Replacements in an antibody Fv modelled against a bacterial EIIA protein

The starting design was an antibody Fv of 226 residues, modelled against a phosphoenolpyruvate-dependent sugar phosphotransferase system EIIA 2 family protein from Gammaproteobacteria. It sat across a surface made mostly of helices and loops, with VH supplying nearly all the contacts. Every structure and every effect on binding described here came from computation, and none was measured.

Target: MAALPVDRSEVLTYIGNEMLAKGVVHDTWPQALIAREAEFPTGIMLEQHAIAIPHCEAIHAKSSAIYLLRPTNKVHFQQADDDNDVAVSLVIALIVENPQQQLKLLRCLFGKLQQPDIVETLITLPETQLKEYFTKYVLDSDE

Starting design: VH: QVQLVQSGAEVKKPGASVKVSCKASGYEWYMVPIHWVRQAPGQGLEWMGYIHMLAGSTKYNEKFKGKATMTSDTSASTAYMELSSLRSDDTAVYYCARPKSHGKPLAYWGQGTTVTVSS VL: DIVMTQSPSTLSASVGDRVTITCKASQSVSSWLAWYQQKPGKAPKLLISDATTLQSGVPSRFSGSGSGTEFTLTISSLQPDDFATYFCQQYNVKPWTFGQGTKLEIK

Predicted starting complex, target first:
């Protein structure tokens, strides 16, 4: 297991390298992700935990993907809706080829992630079960 | 490119309520809060607060708590501000506005909605 | 709340004049200060952010200076289009607050 990132810059760089290796993004995506997060922070304080949802312009995507990262230690991201930092327990990176689909997905995530039990499960569930749970209980729902 | 289009002027009697809309379009409309700013006739500008339309979270200037309620409808890309229990001193132009990006001042403004409260 | 005090409240000037508008904060706002221009019946227009950064499309005759508690907007050579009301605004601390405005009138 490779060493996990310890700050926001390292988290975003790690995700960038992972998505390049998987072939889902263009070479421009990792830097675009970092730049976008700096300009439009995505940190959100929910009822019991904080999350971040980094994403950038669709032109950088080759195919759609969602990447979940659970940092070993909480990582500070700037809040989207305030001037403070939040200590993030879960990072959900979005790669979406269609801007309309991206907005629909963000609305879905914000709606579902308001449920503390869902967020707690995403943070604690064994990694081998995470994809199926996320797909079924977070993505596969009515808007 | 970036555009904020507000609902039209309203004339109301004291005690009524009014709901002003602000439809956002253009680049990154969902990534920054929509702010509301009041300007009474012949007066300066007062910051009322903001709503982050995607997160649904709000921040109010204490002066307007209980008077103003900010909501949003992301499927319509529209922010709303409702003023309750209107009084004559609520007569003003109400602007919605947004920053270019996080932590920046208000670069984009709606055209303003005049609310007149008369007996 | 941080009180923003502008001076003067009204300024009469002629085309070609150099004008200066001052904004004082009741406590430090660092460099988080903006200047807006407003013409009658129109929304405010952002001129300067971060005390000194000129916004795209704003003429270079406009400039901002200052930090902490005292800030200045300068128009180096007044043009007819510049007759308007000017507001400063701090965005360091919520609630965000505006100065009361400076009306720039033709002499």
């Amino acid at each position: 297991m490779a060493a996990l990132p310890v700050d926001r810059s390292e988290v975003l760089t790690y995700i960038g390298n992972e998505m390049l290796a998987k072939g889902v993004v263009h070479d421009t995506w990792p830097q675009a992700l970092i730049a976008r997060e700096a300009e439009f922070p995505t940190g959100i304080m929910l009822e019991q935990h904080a999350i971040a949802i980094p994403h950038c312009e669709a032109i950088h995507a080759k195919s759609s993907a969602i990447y979940l990262l659970r940092p070993t230690n909480k990582v500070h991201f700037q809040q989207a809706d305030d001037d403070n930092d939040v200590a993030v327990s879960l990072v959900i990176a979005l790669i979406v080829e269609n801007p309309q689909q991206q907005l629909k997905l963000l609305r879905c995530l914000f709606g579902k992630l308001q449920q503390p039990d869902i967020v707690e499960t995403l943070i604690t569930l064994p990694e081998t079960q995470l994809k199926e749970y996320f797909t079924k209980y977070v993505l596969d729902s009515d808007e | 490119q970036v555009q904020l289009v507000q609902s039209g002027a309203e004339v109301k009697k004291p005690g009524a309520s009014v709901k002003v809309s602000c439809k956002a379009s253009g680049y990154e409309w969902y990534m920054v809060p929509i702010h509301w700013v009041r300007q009474a006739p012949g007066q300066g500008l007062e910051w009322m607060g903001y709503i982050h339309m995607l997160a649904g979270s709000t921040k109010y200037n204490e002066k307007f708590k209980g008077k103003a309620t900010m909501t949003s409808d992301t499927s319509a890309s529209t922010a709303y501000m409702e003023l309750s229990s209107l009084r004559s001193d609520d007569t003003a132009v109400y602007y919605c506005a947004r920053p270019k990006s996080h932590g920046k001042p208000l670069a984009y403004w709606g055209q303003g909605t005049t609310v007149t409260v008369s007996s | 709340d941080i009180v923003m005090t502008q001076s003067p409240s009204t300024l009469s000037a002629s085309v070609g004049d150099r004008v200066t508008i001052t904004c004082k904060a009741s406590q430090s706002v660092s460099s988080w200060l903006a200047w807006y221009q407003q013409k009658p019946g129109k929304a405010p227009k952002l001129l300067i952010s971060d005390a000194t950064t000129l916004q795209s499309g704003v003429p270079s005759r406009f400039s901002g200076s200052g930090s902490g508690t005292e800030f200045t907007l300068t128009i180096s050579s007044l043009q007819p289009d510049d007759f308007a009301t000017y507001f400063c605004q701090q965005y360091n601390v919520k609630p965000w607050t505006f100065g009361q405005g400076t009306k720039l009138e033709i002499k």

Numbering runs sequentially along each chain and follows no antibody scheme. Binder residues are marked VH or VL, and unmarked residues belong to the target.

In CDR-H1, VH Y27, VH E28, VH M31 and VH V32 gathered around F40, while VH W29 and VH Y30 lay against the helix bearing L103 and L106. CDR-H2 reached from that helix to an acidic loop, D81 to D83, which VL K94 also contacted. In CDR-H3, VH H102 made a backbone-to-backbone hydrogen bond with E39. Each candidate was built from and compared with the reference, meaning the best design up to that point.

The first candidate, VH W29→L, replaced a tryptophan that rested against L103. Predicted affinity fell sharply. The model could not place this variant with confidence, so its contacts were unknown, but leucine may have been too small to cover the hydrophobic surface that the indole ring had reached.

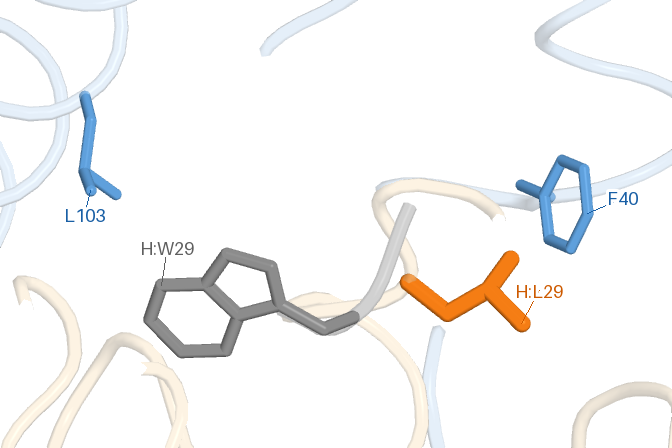
VH W29→L near target F40 and L103, with the old side chain in gray, the new one in orange and target residues in blue. These views use one predicted model apiece and draw its polar contacts as dashes; some don't hold up in repeat predictions, and the text doesn't count them.

VL K94→R exchanged one positive side chain for another where lysine formed salt bridges with D82 and D83. This candidate was far less likely to bind, by the model, and had no reliable pose. Since the charge was preserved, the larger guanidinium group may have been hard to accommodate in this particular design.

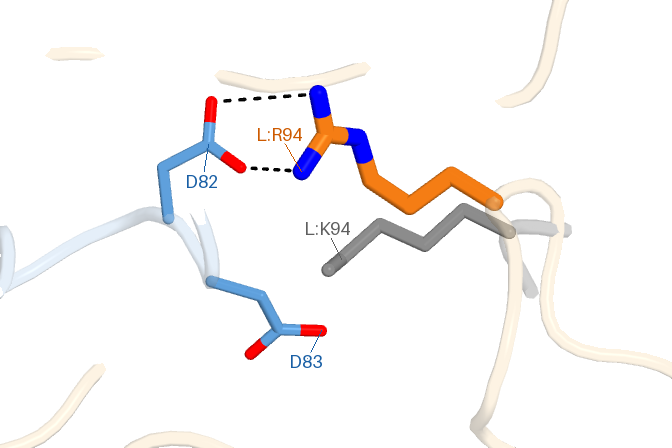
VL K94→R beside target D82 and D83.

Another lysine, paired with D82, was changed in VH K59→I. Predicted binding was greatly reduced, and the placement of the Fv became uncertain. Isoleucine cannot form a salt bridge, and it probably left the aspartate facing a hydrophobic group in place of a complementary charge.

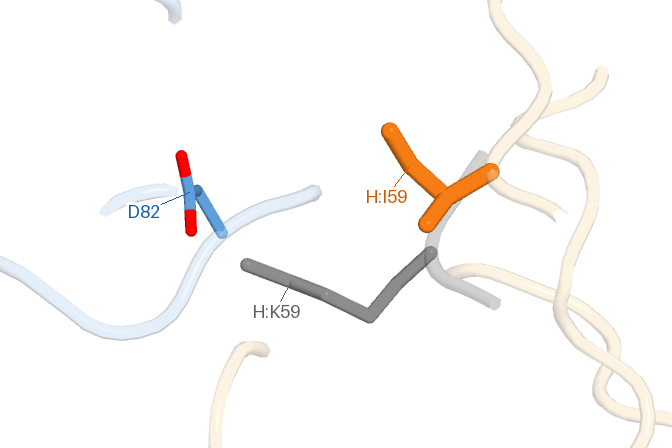
VH K59→I beside target D82.

VH E28→D + VH L54→I altered two sites. The glutamate had formed a salt bridge with R36 and touched F40, close to the like charge of E57, while the leucine had lain against L106, R107 and F110. The pair was predicted to be severely damaging, and no dependable pose emerged. Aspartate's shorter reach or isoleucine's branching near the backbone could have been responsible, but their effects could not be separated.

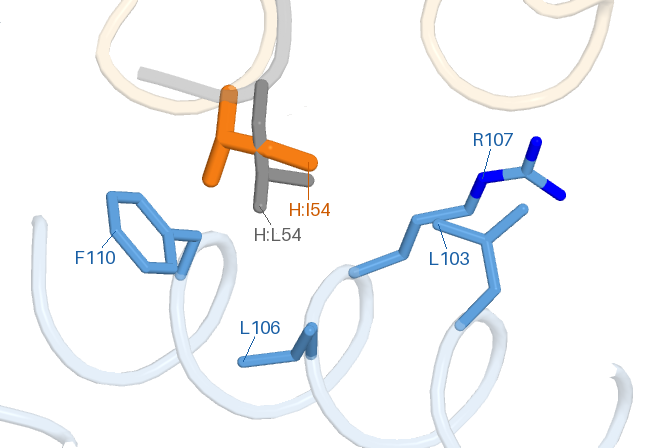
VH L54→I among target L103, L106, R107 and F110.

In VH H52→M, the residue replaced was a histidine nestled against A80 and D81. Predicted affinity dropped steeply. The model settled on no clear arrangement, although a flexible, nonpolar methionine was plausibly a poor substitute for a compact polar ring beside an acidic loop.

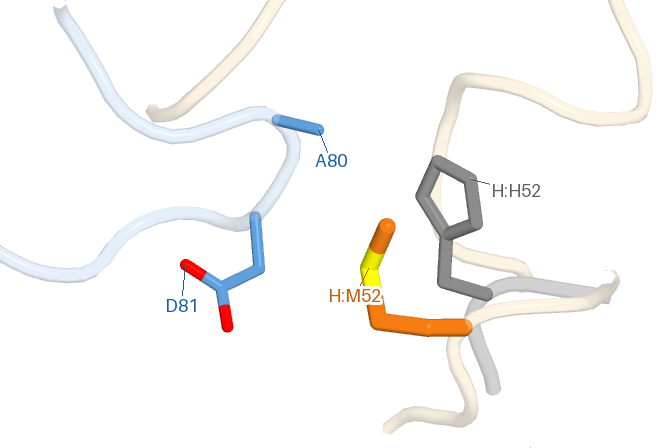
VH H52→M next to target A80 and D81.

VH S57→P replaced a serine that touched D81 and hydrogen-bonded to it. By the model, the result was much less likely to bind, and its pose was unresolved. Proline has no hydrogen-bond donor and restricts the backbone, so it may have both removed the bond and distorted CDR-H2.

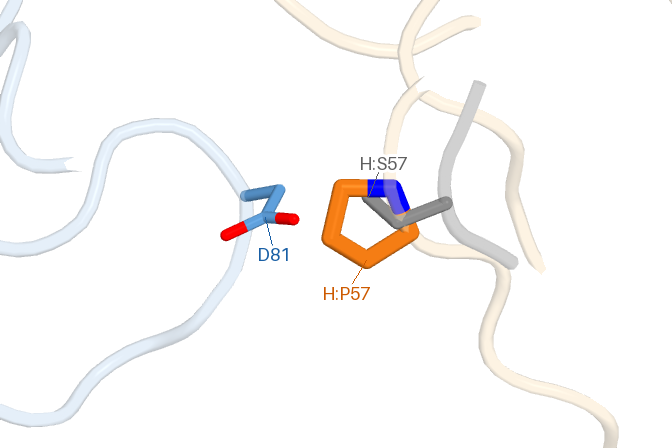
VH S57→P near target D81, with the variant laid onto the earlier design's pose.

VH E28→W put a large aromatic residue in place of the glutamate that contacted R36 and F40. Predicted binding was strongly reduced, so the starting design remained the reference. With no trustworthy pose to inspect, one reasonable inference was that tryptophan was too bulky for the cluster around F40.

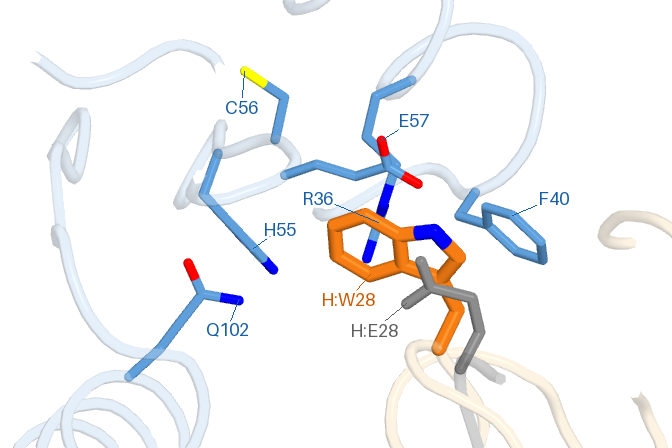
VH E28→W with target R36, F40, H55, E57 and their neighbours.

VH P33→N changed a CDR-H1 proline that only grazed A80. Predicted affinity rose greatly, and this candidate became the reference. The asparagine lay against D81 and hydrogen-bonded to its backbone, while VH Y27 gained packing and a hydrogen bond with E39. The benefit may have come from both the new polar group and a loop freed from proline's constraint.

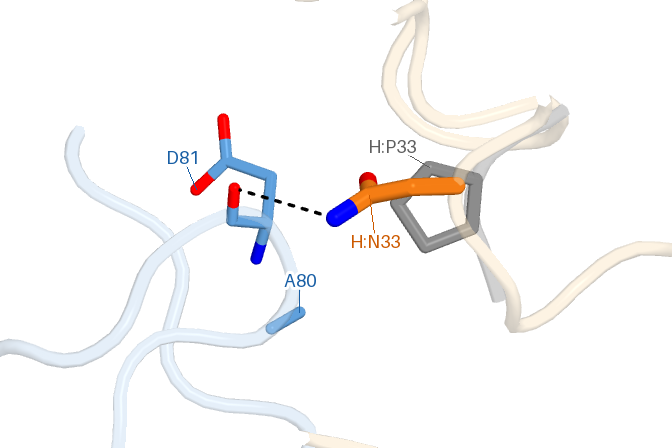
VH P33→N beside target A80 and D81.

With VH N33 in place, VH A55→L enlarged a CDR-H2 alanine that touched F110. The replacement was predicted to be advantageous and was carried forward. Leucine kept the contact with F110 and also reached I44 and D81, probably filling a largely hydrophobic space that alanine had left open. That apparently outweighed the losses nearby, as VH N33 gave up its contacts with D81 and VH L54 no longer touched F110.

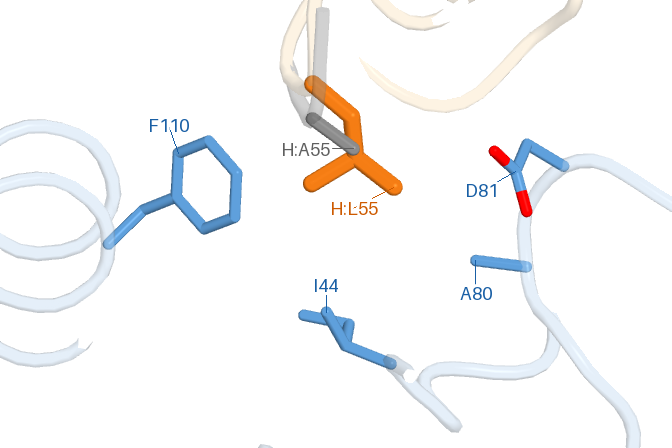
VH A55→L among target I44, A80, D81 and F110.

VH Y27→H replaced the tyrosine that hydrogen-bonded to E39 and leaned on both E39 and F40. Predicted binding was essentially unchanged, and the reference kept its tyrosine. Histidine retained only the F40 contact, suggesting that a ring against F40 mattered more here than the bond to E39.

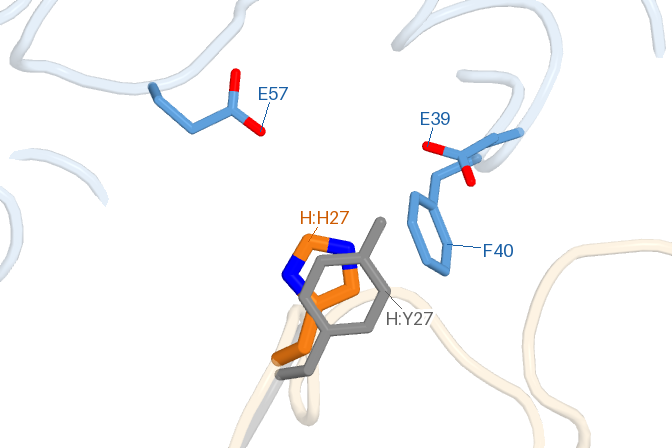
VH Y27→H near target E39, F40 and E57.

VH S57→N offered an amide in place of the hydroxyl that bonded to D81. It was predicted to be tolerated, with no clear gain, and was not kept. Asparagine hydrogen-bonded to D81 and packed against it, and VH N33 regained its bond to that residue's backbone. Taken with the proline result, this suggested that the position suited a small polar residue able to donate a hydrogen bond.

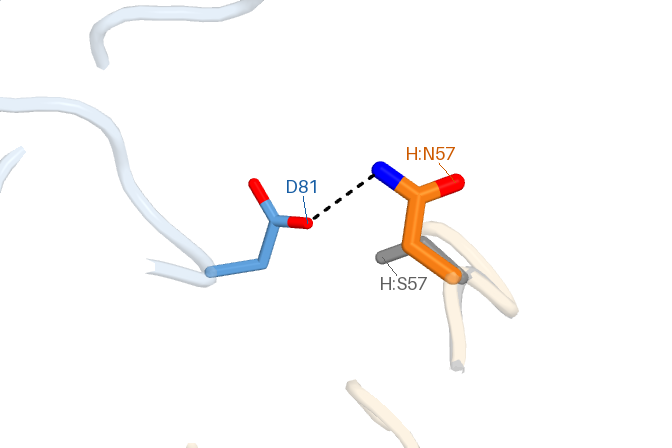
VH S57→N beside target D81.

In VH Y50→R, the original tyrosine lay against D81 and hydrogen-bonded to its backbone. Predicted affinity held about level, leaving the reference as it was. Arginine reproduced both contacts, and the bond from VH N33 to the D81 backbone reappeared. The added charge formed no salt bridge, which may explain why it brought no benefit so near an acidic loop.

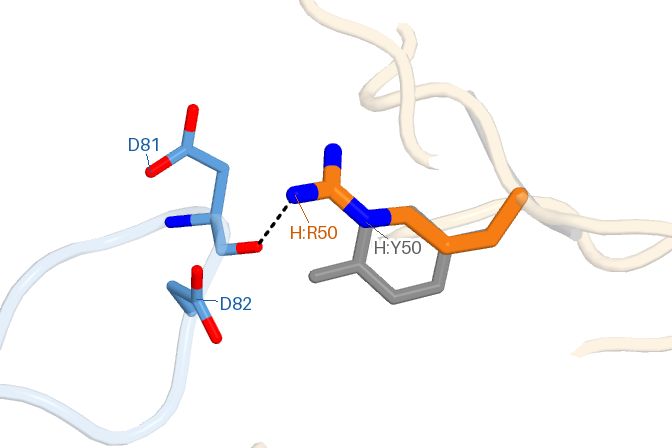
VH Y50→R near target D81 and D82.

VH Y27→L + VH R98→H changed the tyrosine contacting E39 and F40 together with a CDR-H3 arginine that only brushed F40. This candidate was less likely to bind, by the model, and was set aside. Leucine made no stable contact, histidine remained marginal, and VH S101 lost its packing against F40. Weaker enclosure of F40 was a likely cause, though neither replacement could be blamed alone.

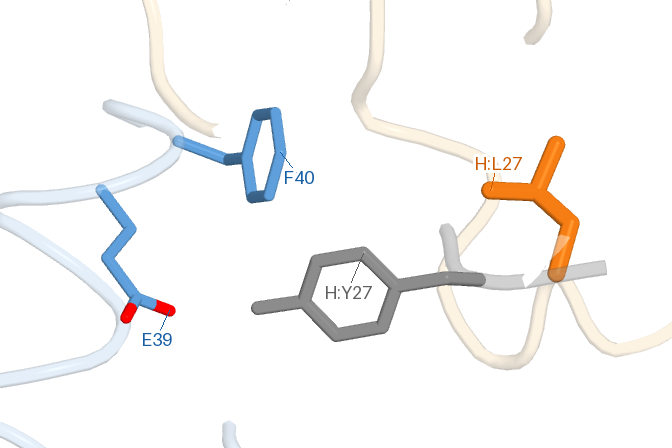
VH Y27→L near target E39 and F40.

VH Y50→H put a smaller ring where tyrosine packed against D81 and bonded to its backbone. The model found it about as likely to bind as the reference, which was retained. Histidine scarcely reached D81, but VH N33 again bonded to the D81 backbone, perhaps making up for the loss.

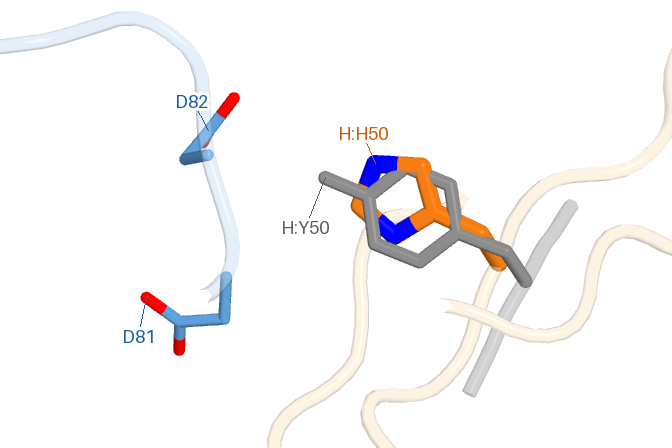
VH Y50→H near target D81 and D82.

VH E28→A + VH G103→R trimmed the glutamate that paired with R36 and touched F40, and added a side chain at a CDR-H3 glycine with no lasting target contact. Predicted binding was improved, and both replacements entered the reference. The arginine lay against D83 and formed a salt bridge with it. Alanine still touched F40, while VH Y30 gained hydrogen bonds to R36 and H55, and VH Y27 came against E57. The new charge pair, the removal of a negative charge near E57, or both could have helped. In this combination, at least, the salt bridge to R36 was dispensable.

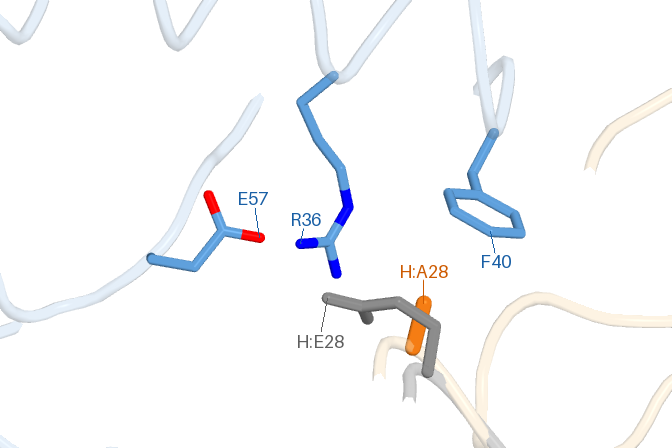
VH E28→A among target R36, F40 and E57.

VH K59→R replaced the lysine paired with D82. Predicted affinity hardly moved, and lysine stayed in the reference. Arginine made the same salt bridge, which, set against the isoleucine result, pointed to positive charge as the main requirement here.

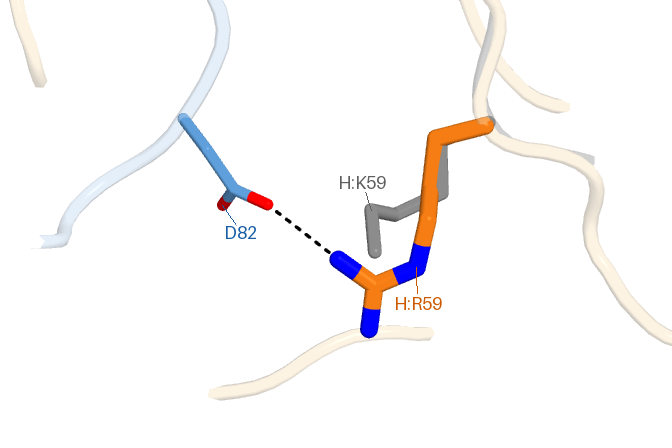
VH K59→R beside target D82.

VL K94→R was then tried on the current reference, where lysine still bridged D82 and D83. It was predicted to be tolerated, without advantage, and was not adopted. Arginine paired only with D82, and VH H52 gained a contact with A80. The same replacement had been predicted to be very damaging in the starting design. Perhaps the interface now had more support, including VH R103 at D83, but the contacts did not establish the cause.

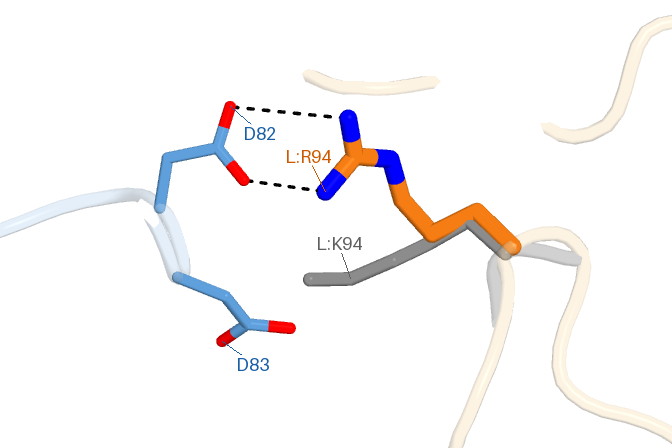
VL K94→R with target D82 and D83.

The best design of the series carried VH E28→A + VH P33→N + VH A55→L + VH G103→R. By the model, it was far more likely to bind than the starting design, and its interface was predicted with confidence.

Final design: VH: QVQLVQSGAEVKKPGASVKVSCKASGYAWYMVNIHWVRQAPGQGLEWMGYIHMLLGSTKYNEKFKGKATMTSDTSASTAYMELSSLRSDDTAVYYCARPKSHRKPLAYWGQGTTVTVSS VL: DIVMTQSPSTLSASVGDRVTITCKASQSVSSWLAWYQQKPGKAPKLLISDATTLQSGVPSRFSGSGSGTEFTLTISSLQPDDFATYFCQQYNVKPWTFGQGTKLEIK

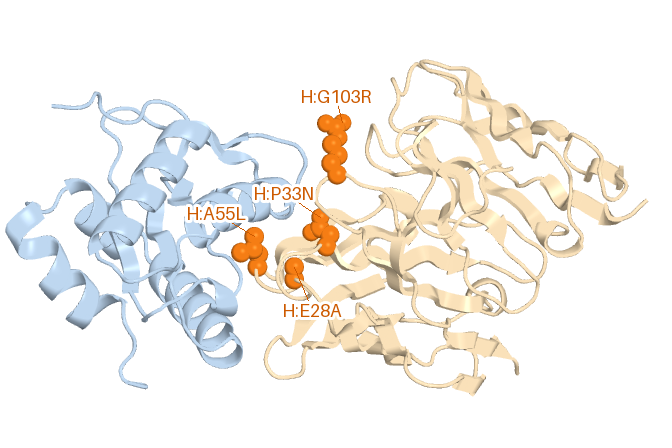
The whole final complex, with the target in pale blue, the binder in pale orange and side chains that differ from the start as orange spheres.

Overall, the predictions favored a binder that engaged three neighbouring parts of this target. Around F40, they favored a ring at VH 27, either tyrosine or histidine, with hydrophobic support from VH M31 and VH V32 and a backbone bond from VH H102 to E39. Alanine suited VH 28, although it was tested only alongside VH R103. Along the helix from L103 to F110, they favored generous hydrophobic cover from VH W29, VH Y30, VH L54 and VH L55, the last also reaching I44.

At the acidic loop, the predictions favored hydrogen-bond donors around D81 and positive charges facing D82 and D83. That meant histidine at VH 52, serine or asparagine at VH 57, lysine or arginine at VH 59, arginine at VH 103, and lysine as the safer choice at VL 94. VH 50 accepted tyrosine, arginine or histidine. Asparagine was much preferred to proline at VH 33, even though its direct contact with D81 did not persist in the final design.

The changes to avoid, by the model, were proline at VH 57, tryptophan at VH 28, a smaller aliphatic residue at VH 29, and nonpolar side chains at VH 52 or VH 59. Even conservative replacements could sharply reduce predicted binding, so each was best judged within the design that would carry it.